Side-chain preferences of a nanobody against a SirA family protein

The target is a SirA family protein from Rhodobacterales, possibly a single domain of it: MNFDDHLNATGALCPIPVLKAQKRLKKLKSGDILNILADDPAAVIDFPHFCSEQGHTLIKIEDHKDCKSFFIRKT

The starting binder is a 116-residue nanobody, numbered sequentially along its chain: EVKLVESGGGLVQPGGSLRLSCAASGSSLIIYGMGWYRQTPGKQRDLVADISRRGFTDYGDSVKGRFTISRDNTKNTVYLQMNSLKPEDTAVYYCYGYVNPVNRYWGQGTQVTVSS

Predicted structure:
Amino acid sequence: MNFDDHLNATGALCPIPVLKAQKRLKKLKSGDILNILADDPAAVIDFPHFCSEQGHTLIKIEDHKDCKSFFIRKT
Amino acid sequence: EVKLVESGGGLVQPGGSLRLSCAASGSSLIIYGMGWYRQTPGKQRDLVADISRRGFTDYGDSVKGRFTISRDNTKNTVYLQMNSLKPEDTAVYYCYGYVNPVNRYWGQGTQVTVSS
């Protein structure tokens, strides 16, 4: 899937992956898509919640061997 | 295959400066993000700085305001300017890079020693 920026949040646990995503999304333009890598088991719960609270769109979750990609479009 | 080659480490006095470089092989590579971690013996690698493909930066709390990461996209090279160095900055500095969106590649490490 195409995306506008890439962020590594692997090796971090709640709440750090969401905090990193929030910081990066502030720097992006409305409509930009961020691909965030996370391996925290809680990320599949945390990112949908974060996106709902902040008004971003969680477009897709891709599973990888040791992590997941969360594709988030900035509102 | 991707190779990351680090340079610029060495011995410096407190308050001094160093500039690290990390070059990725191949001019046609798409590199999604690059940065540095550092490690002292017996500890985990800590994030020092990274820079996204779009040029956005993130820094570890202990280096904010003293270190600056930059990127030369024409050379697939990332630089770390380290100013106001402290003994606490003594570590092996490892370059990393994402040459695909999922897998991270590491350099060999370069020693930085800050001592009187």

The site spans a strand carrying the target's Asp5, His6 and Asn8, and a basic helix carrying its Lys20, Lys23, Arg24 and Lys27. Initially, the nanobody's CDR1 and CDR3 lie against the strand, while CDR2 reaches both strand and helix. All structures and outcomes here are computational predictions, untested by experiment. Every mutation is in the nanobody, and each mutant is built from and compared with the best design so far.

1. Mutating Phe56 to Asn and Tyr98 to Phe gives a mutant that ranks worse and is set aside. In CDR2, Phe56 rests on the target's Arg24, Lys27 and Leu28; in CDR3, Tyr98 lies against its His6, Asn8 and Leu37 and hydrogen-bonds to Asn8. The mutant has no reliable modelled pose. Losing either the ring at 56 or the hydroxyl at 98 could be responsible.

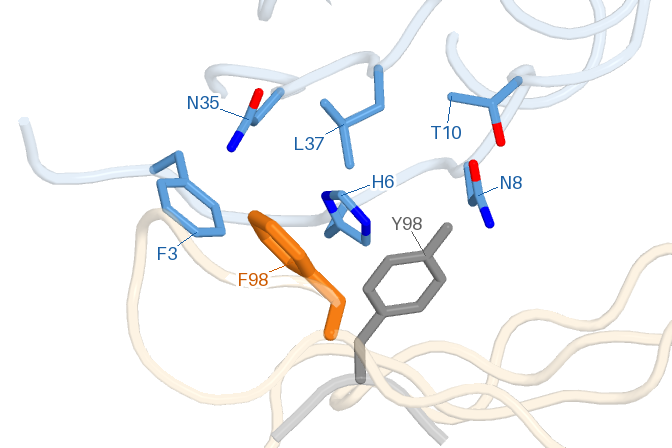
Tyr98 to Phe near the target's His6, Asn8 and Leu37, with the old side chain gray, the new one orange and target residues blue. Dashes in these pictures mark polar contacts in a single prediction; a bond that most other predictions lack is treated as absent in the text.

2. With Tyr98 to Arg and Arg104 to Glu, predicted affinity falls sharply, and the starting design stays. A flexible cation replaces the ring on the target's His6 and Leu37, while the charge reverses at CDR3 position 104, which only grazes the target's Asn8 and Thr10. No convincing complex emerges to separate the effects.

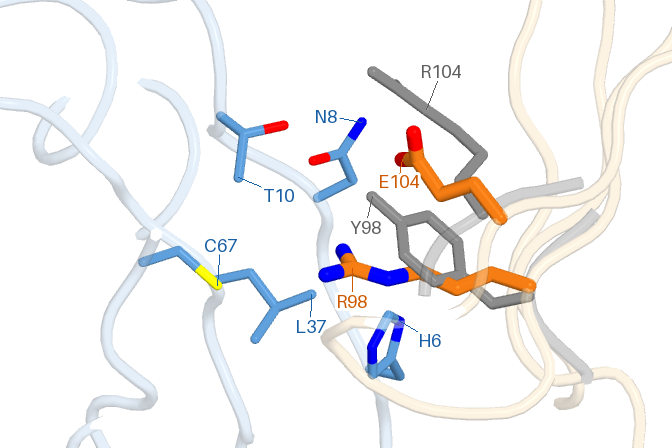
Tyr98 to Arg and Arg104 to Glu, overlaid on the earlier pose, with the target's His6, Asn8 and Thr10.

3. Gly33 to Asp with Arg54 to Lys ranks better and becomes the best design so far. Glycine made no steady contact from CDR1, whereas Asp33 lies against the target's His6 and hydrogen-bonds to it and to the Asn8 backbone. In CDR2, Lys54 gives up arginine's salt bridge to the target's Asp32 but bonds to its Asp4 backbone. The nanobody's Thr57 loses a backbone bond to the target's Lys27. The new anchoring on the strand plausibly outweighs these losses.

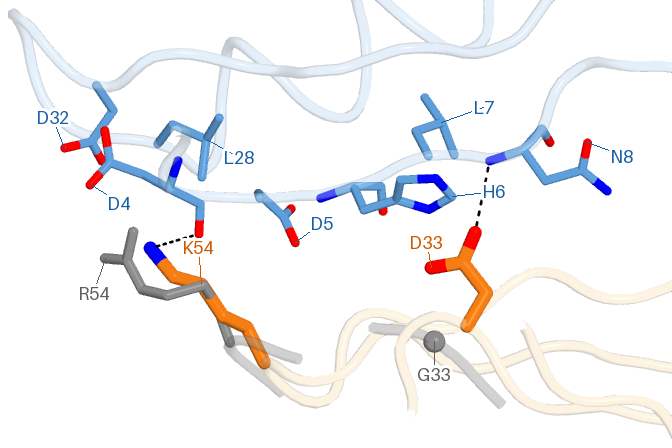
Gly33 to Asp and Arg54 to Lys beside the target's Asp4, His6, Asn8 and Asp32.

4. Asp33 to Gln and Ser52 to Arg are together predicted to be very harmful, and neither is kept. Glutamine lengthens and neutralizes the side chain bonded to the target's His6 and Asn8. Arginine adds bulk in CDR2 where serine just brushes the target's Asp5, His6 and Arg24. The pose becomes uncertain, perhaps through crowding.

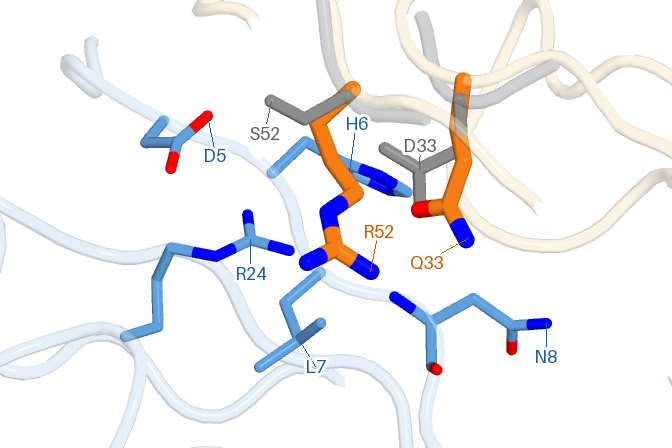
Asp33 to Gln and Ser52 to Arg, overlaid on the earlier pose, with the target's Asp5, His6 and Arg24.

5. Predicted affinity rises with Asp58 to Tyr and Tyr98 to Val, and both are carried forward. In CDR2, Tyr58 trades a salt bridge with the target's Lys20 for packing against it. Val98 still touches the target's His6 and Asn8, but loses the Leu37 contact and the hydrogen bond. Meanwhile Asp33 gains packing on the target's Leu7 and Asn8, suggesting that a smaller neighbour lets it settle closer.

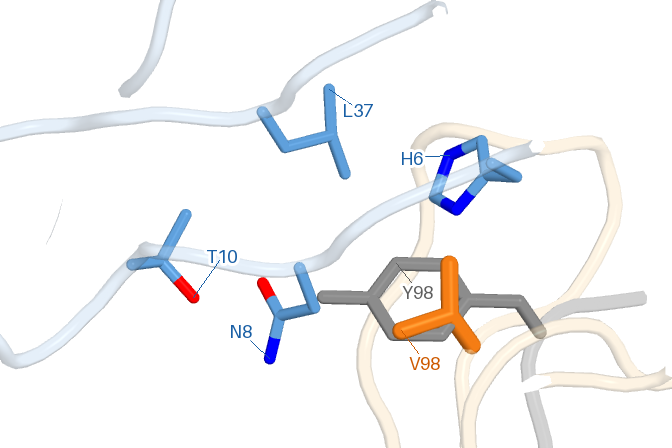
Tyr98 to Val among the target's His6, Asn8, Thr10 and Leu37.

6. Lys54 to Arg and Tyr58 to Asp, both reversions, rank better and are adopted. Arg54 keeps the bond to the target's Asp4 backbone, packs on Asp5 and recovers the salt bridge to Asp32. The nanobody's Asp58 pairs with the target's Lys20 and Lys23. Complementary charge probably helps at one or both positions. Only Asp33 and Val98 now differ from the start, so that pair accounts for the progress.

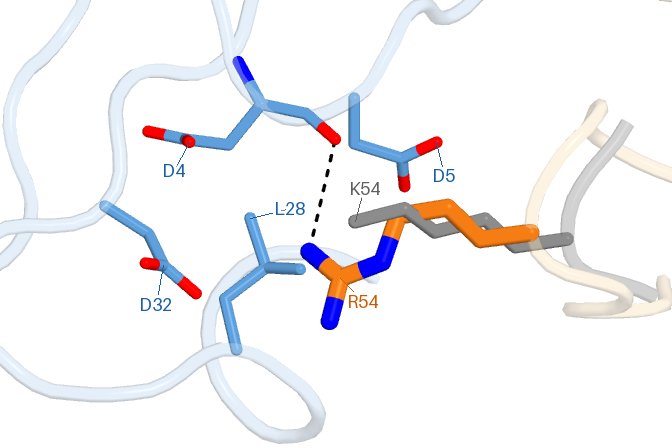
Lys54 to Arg near the target's Asp4, Asp5 and Asp32.

7. The mutant combining Arg54 to Gln and Arg104 to Lys ranks far worse, cannot be placed reliably and is dropped. In the best design so far, Arg104 hydrogen-bonds to the target's Thr10, lies against Cys67 and forms a salt bridge with Asp66. Lysine retains the charge but lacks the broad guanidinium group, while Gln54 cannot form a salt bridge with the target's Asp32. Either loss may matter.

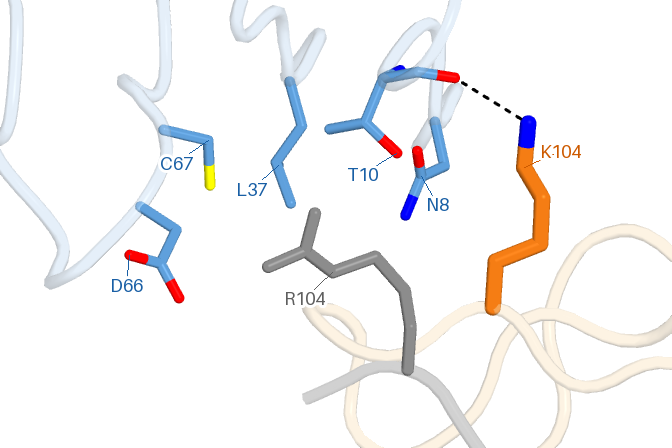
Arg104 to Lys beside the target's Thr10, Asp66 and Cys67.

8. Tyr32 to Asn with Asp33 to Tyr lowers predicted affinity greatly and is not retained. In CDR1, Tyr32 covers the target's Phe3 and His6, but asparagine reaches only Phe3. Tyr33 touches the target's His6 without aspartate's hydrogen bonds. The nanobody shifts, and Arg54 loses its hold on the target's Asp4 and Asp5; new salt bridges to the target's Arg24 apparently do not compensate.

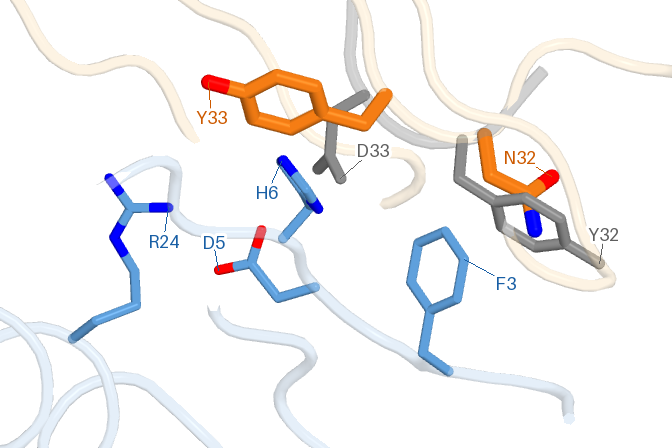
Tyr32 to Asn and Asp33 to Tyr, with the old binder overlaid on the new pose, near the target's Phe3 and His6.

9. Tyr32 to Val and Asp33 to Trp rank far worse, leaving the best design so far unchanged. Val32 preserves contact with the target's Phe3 and His6, and Trp33 lies on its His6 and Asn8, but the hydrogen bonds from position 33 vanish and the pose moves again. A large ring seems a poor substitute for a short hydrogen-bond acceptor here, although valine may share the blame.

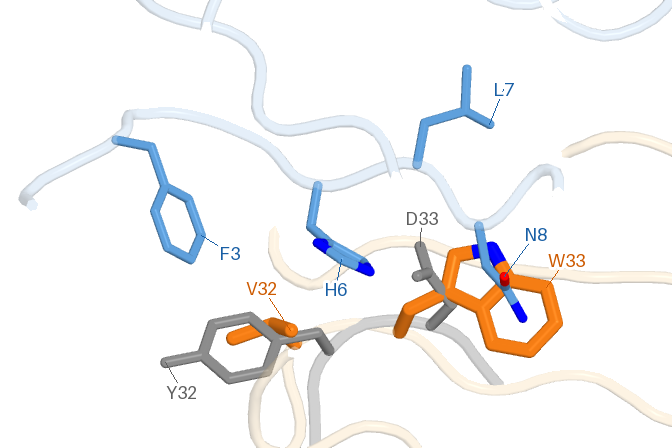
Tyr32 to Val and Asp33 to Trp against the target's Phe3, His6 and Asn8.

10. Tyr96 to Phe and Pro101 to Thr, both in CDR3, are jointly predicted to be helpful and enter the best design so far. Position 96 only skims the target's Asn8 with either ring. Thr101 keeps proline's packing on the target's Phe3 and its backbone bond to His6, and adds packing on His6. That added contact is a possible explanation, but neither mutation is tested alone.

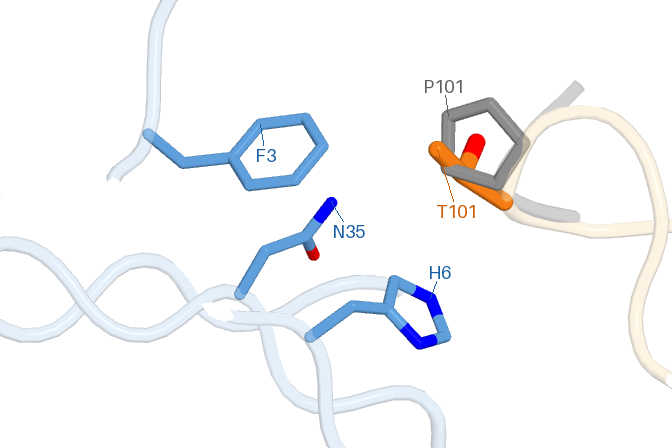
Pro101 to Thr next to the target's Phe3, His6 and Asn35.

11. Predicted affinity falls steeply with Phe56 to Leu and Arg104 to Glu, so both are discarded. Phe56 spans the target's Asp5, Arg24, Lys27 and Leu28, a surface that leucine may cover less well. Glu104 would put a negative charge beside the target's Asp66, arginine's salt-bridge partner. Repulsion is plausible, though there is no dependable pose to confirm it.

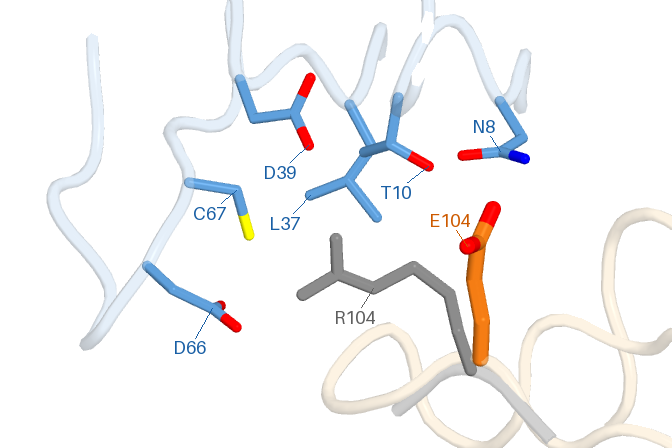
Arg104 to Glu, overlaid on the earlier pose, near the target's Thr10, Leu37 and Asp66.

12. Thr57 to Glu with Val98 to Gln ranks far worse and goes no further. In CDR2, Glu57 keeps the backbone bond to the target's Lys27, and Gln98 even adds a hydrogen bond to its Asn8. However, Asp33 loses the target's His6 and Leu7, pairing instead with Arg24 near the like-charged Asp5. This disruption probably costs more than the new bonds provide.

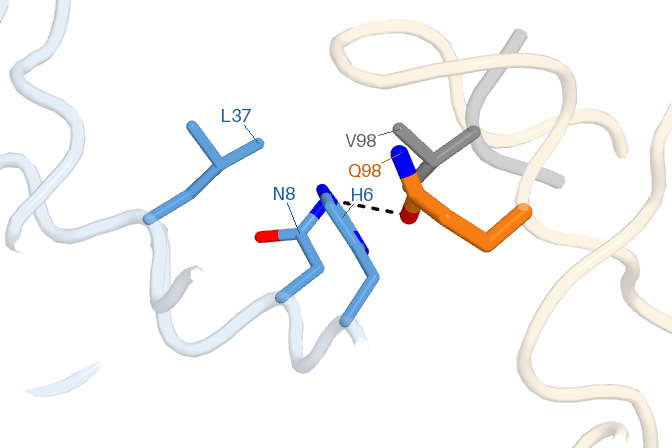
Val98 to Gln beside the target's His6, Asn8 and Leu37.

13. The combination of Arg54 to His and Val98 to Ser is predicted to be strongly harmful and is left behind. Histidine is shorter and mostly neutral, a poor match for the target's Asp32, while serine offers less nonpolar surface to its His6 and Asn8. With the binding mode unresolved, both explanations remain tentative.

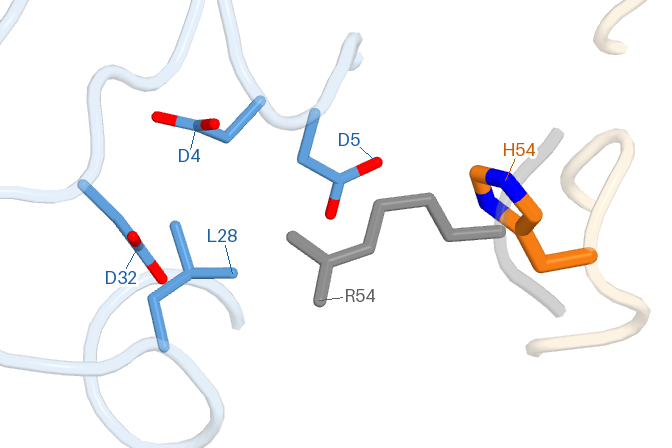
Arg54 to His near the target's Asp4, Asp5 and Asp32.

14. With Ser52 to Trp and Arg54 to Ile, the design ranks far worse, and neither mutation stays. Ser52 hydrogen-bonds to the target's Asp5, and Arg54 engages its Asp4, Asp5 and Asp32. Hydrophobic replacements probably suit this acidic patch badly, and no credible pose is found.

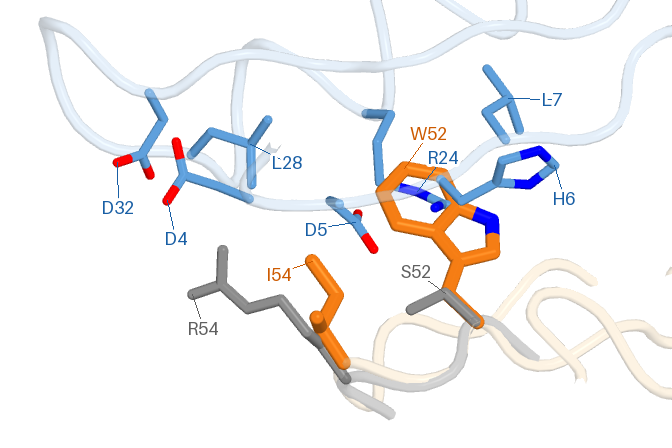
Ser52 to Trp and Arg54 to Ile, overlaid on the earlier pose, with the target's Asp4, Asp5 and Asp32.

15. Tyr32 to Val and Arg104 to Gln bring a large fall in predicted affinity and are rejected. Val32 still touches the target's Phe3 and His6. Gln104 hydrogen-bonds to the target's Thr10 but loses the Asp66 salt bridge and the packing on Leu37 and Cys67. Those losses are the clearest change, though the smaller residue at 32 may contribute.

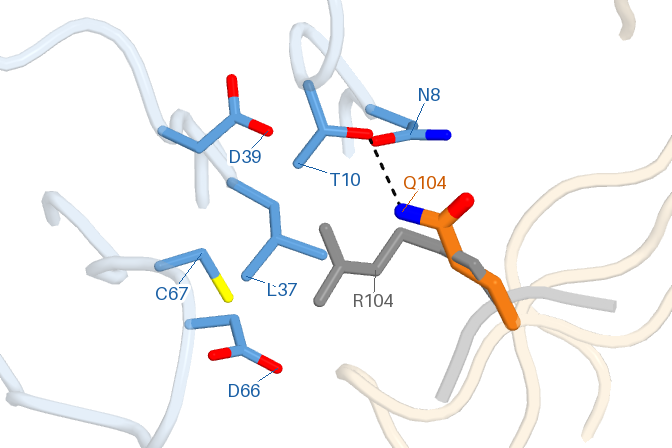
Arg104 to Gln among the target's Thr10, Leu37, Asp66 and Cys67.

16. Tyr32 to Leu paired with Ser52 to Gln ranks far worse and is not kept. Leucine removes the ring lying on the target's Phe3 and His6, and glutamine may be too long to reproduce serine's bond to its Asp5. The model gives no trustworthy placement, so the cause stays open.

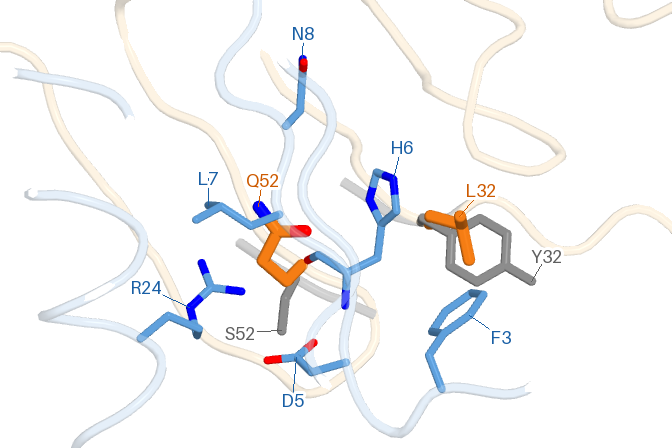
Tyr32 to Leu and Ser52 to Gln near the target's Phe3, Asp5 and His6.

The best design overall is mutant 10, which carries Gly33 to Asp, Tyr96 to Phe, Tyr98 to Val and Pro101 to Thr. It ranks far better than the start, and its interface is predicted with confidence: EVKLVESGGGLVQPGGSLRLSCAASGSSLIIYDMGWYRQTPGKQRDLVADISRRGFTDYGDSVKGRFTISRDNTKNTVYLQMNSLKPEDTAVYYCFGVVNTVNRYWGQGTQVTVSS

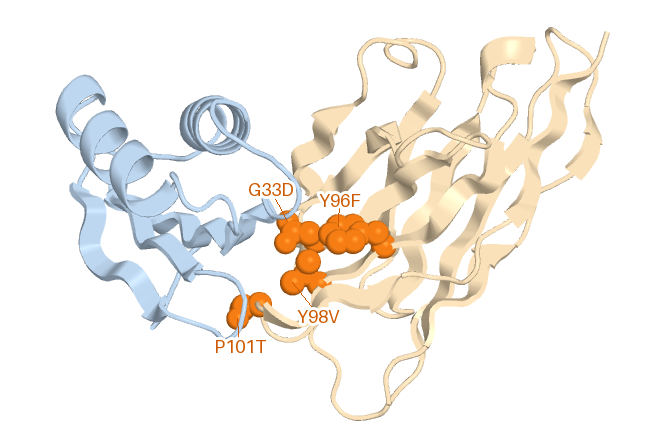
The final complex, with the target pale blue, the nanobody pale orange and side chains that differ from the start as orange spheres.

Because mutations come in pairs, individual preferences are inferences. Along the target's strand, the predictions favor a short hydrogen-bond acceptor, Asp33, for His6 and the Asn8 backbone, with compact Val98 alongside and Tyr32 and Thr101 covering Phe3 and His6. Toward the target's acidic residues, they favor small, polar Ser52 at Asp5, Arg54 at Asp32 and Arg104 at Asp66. On its basic helix, they favor aromatic Phe56 against Arg24 and Lys27, and acidic Asp50 and Asp58 facing Lys20, with Asp58 also reaching Lys23. They disfavor larger side chains at nanobody positions 33 and 52, polar replacements for Val98, loss of the ring at 32 or 56, and giving up either arginine.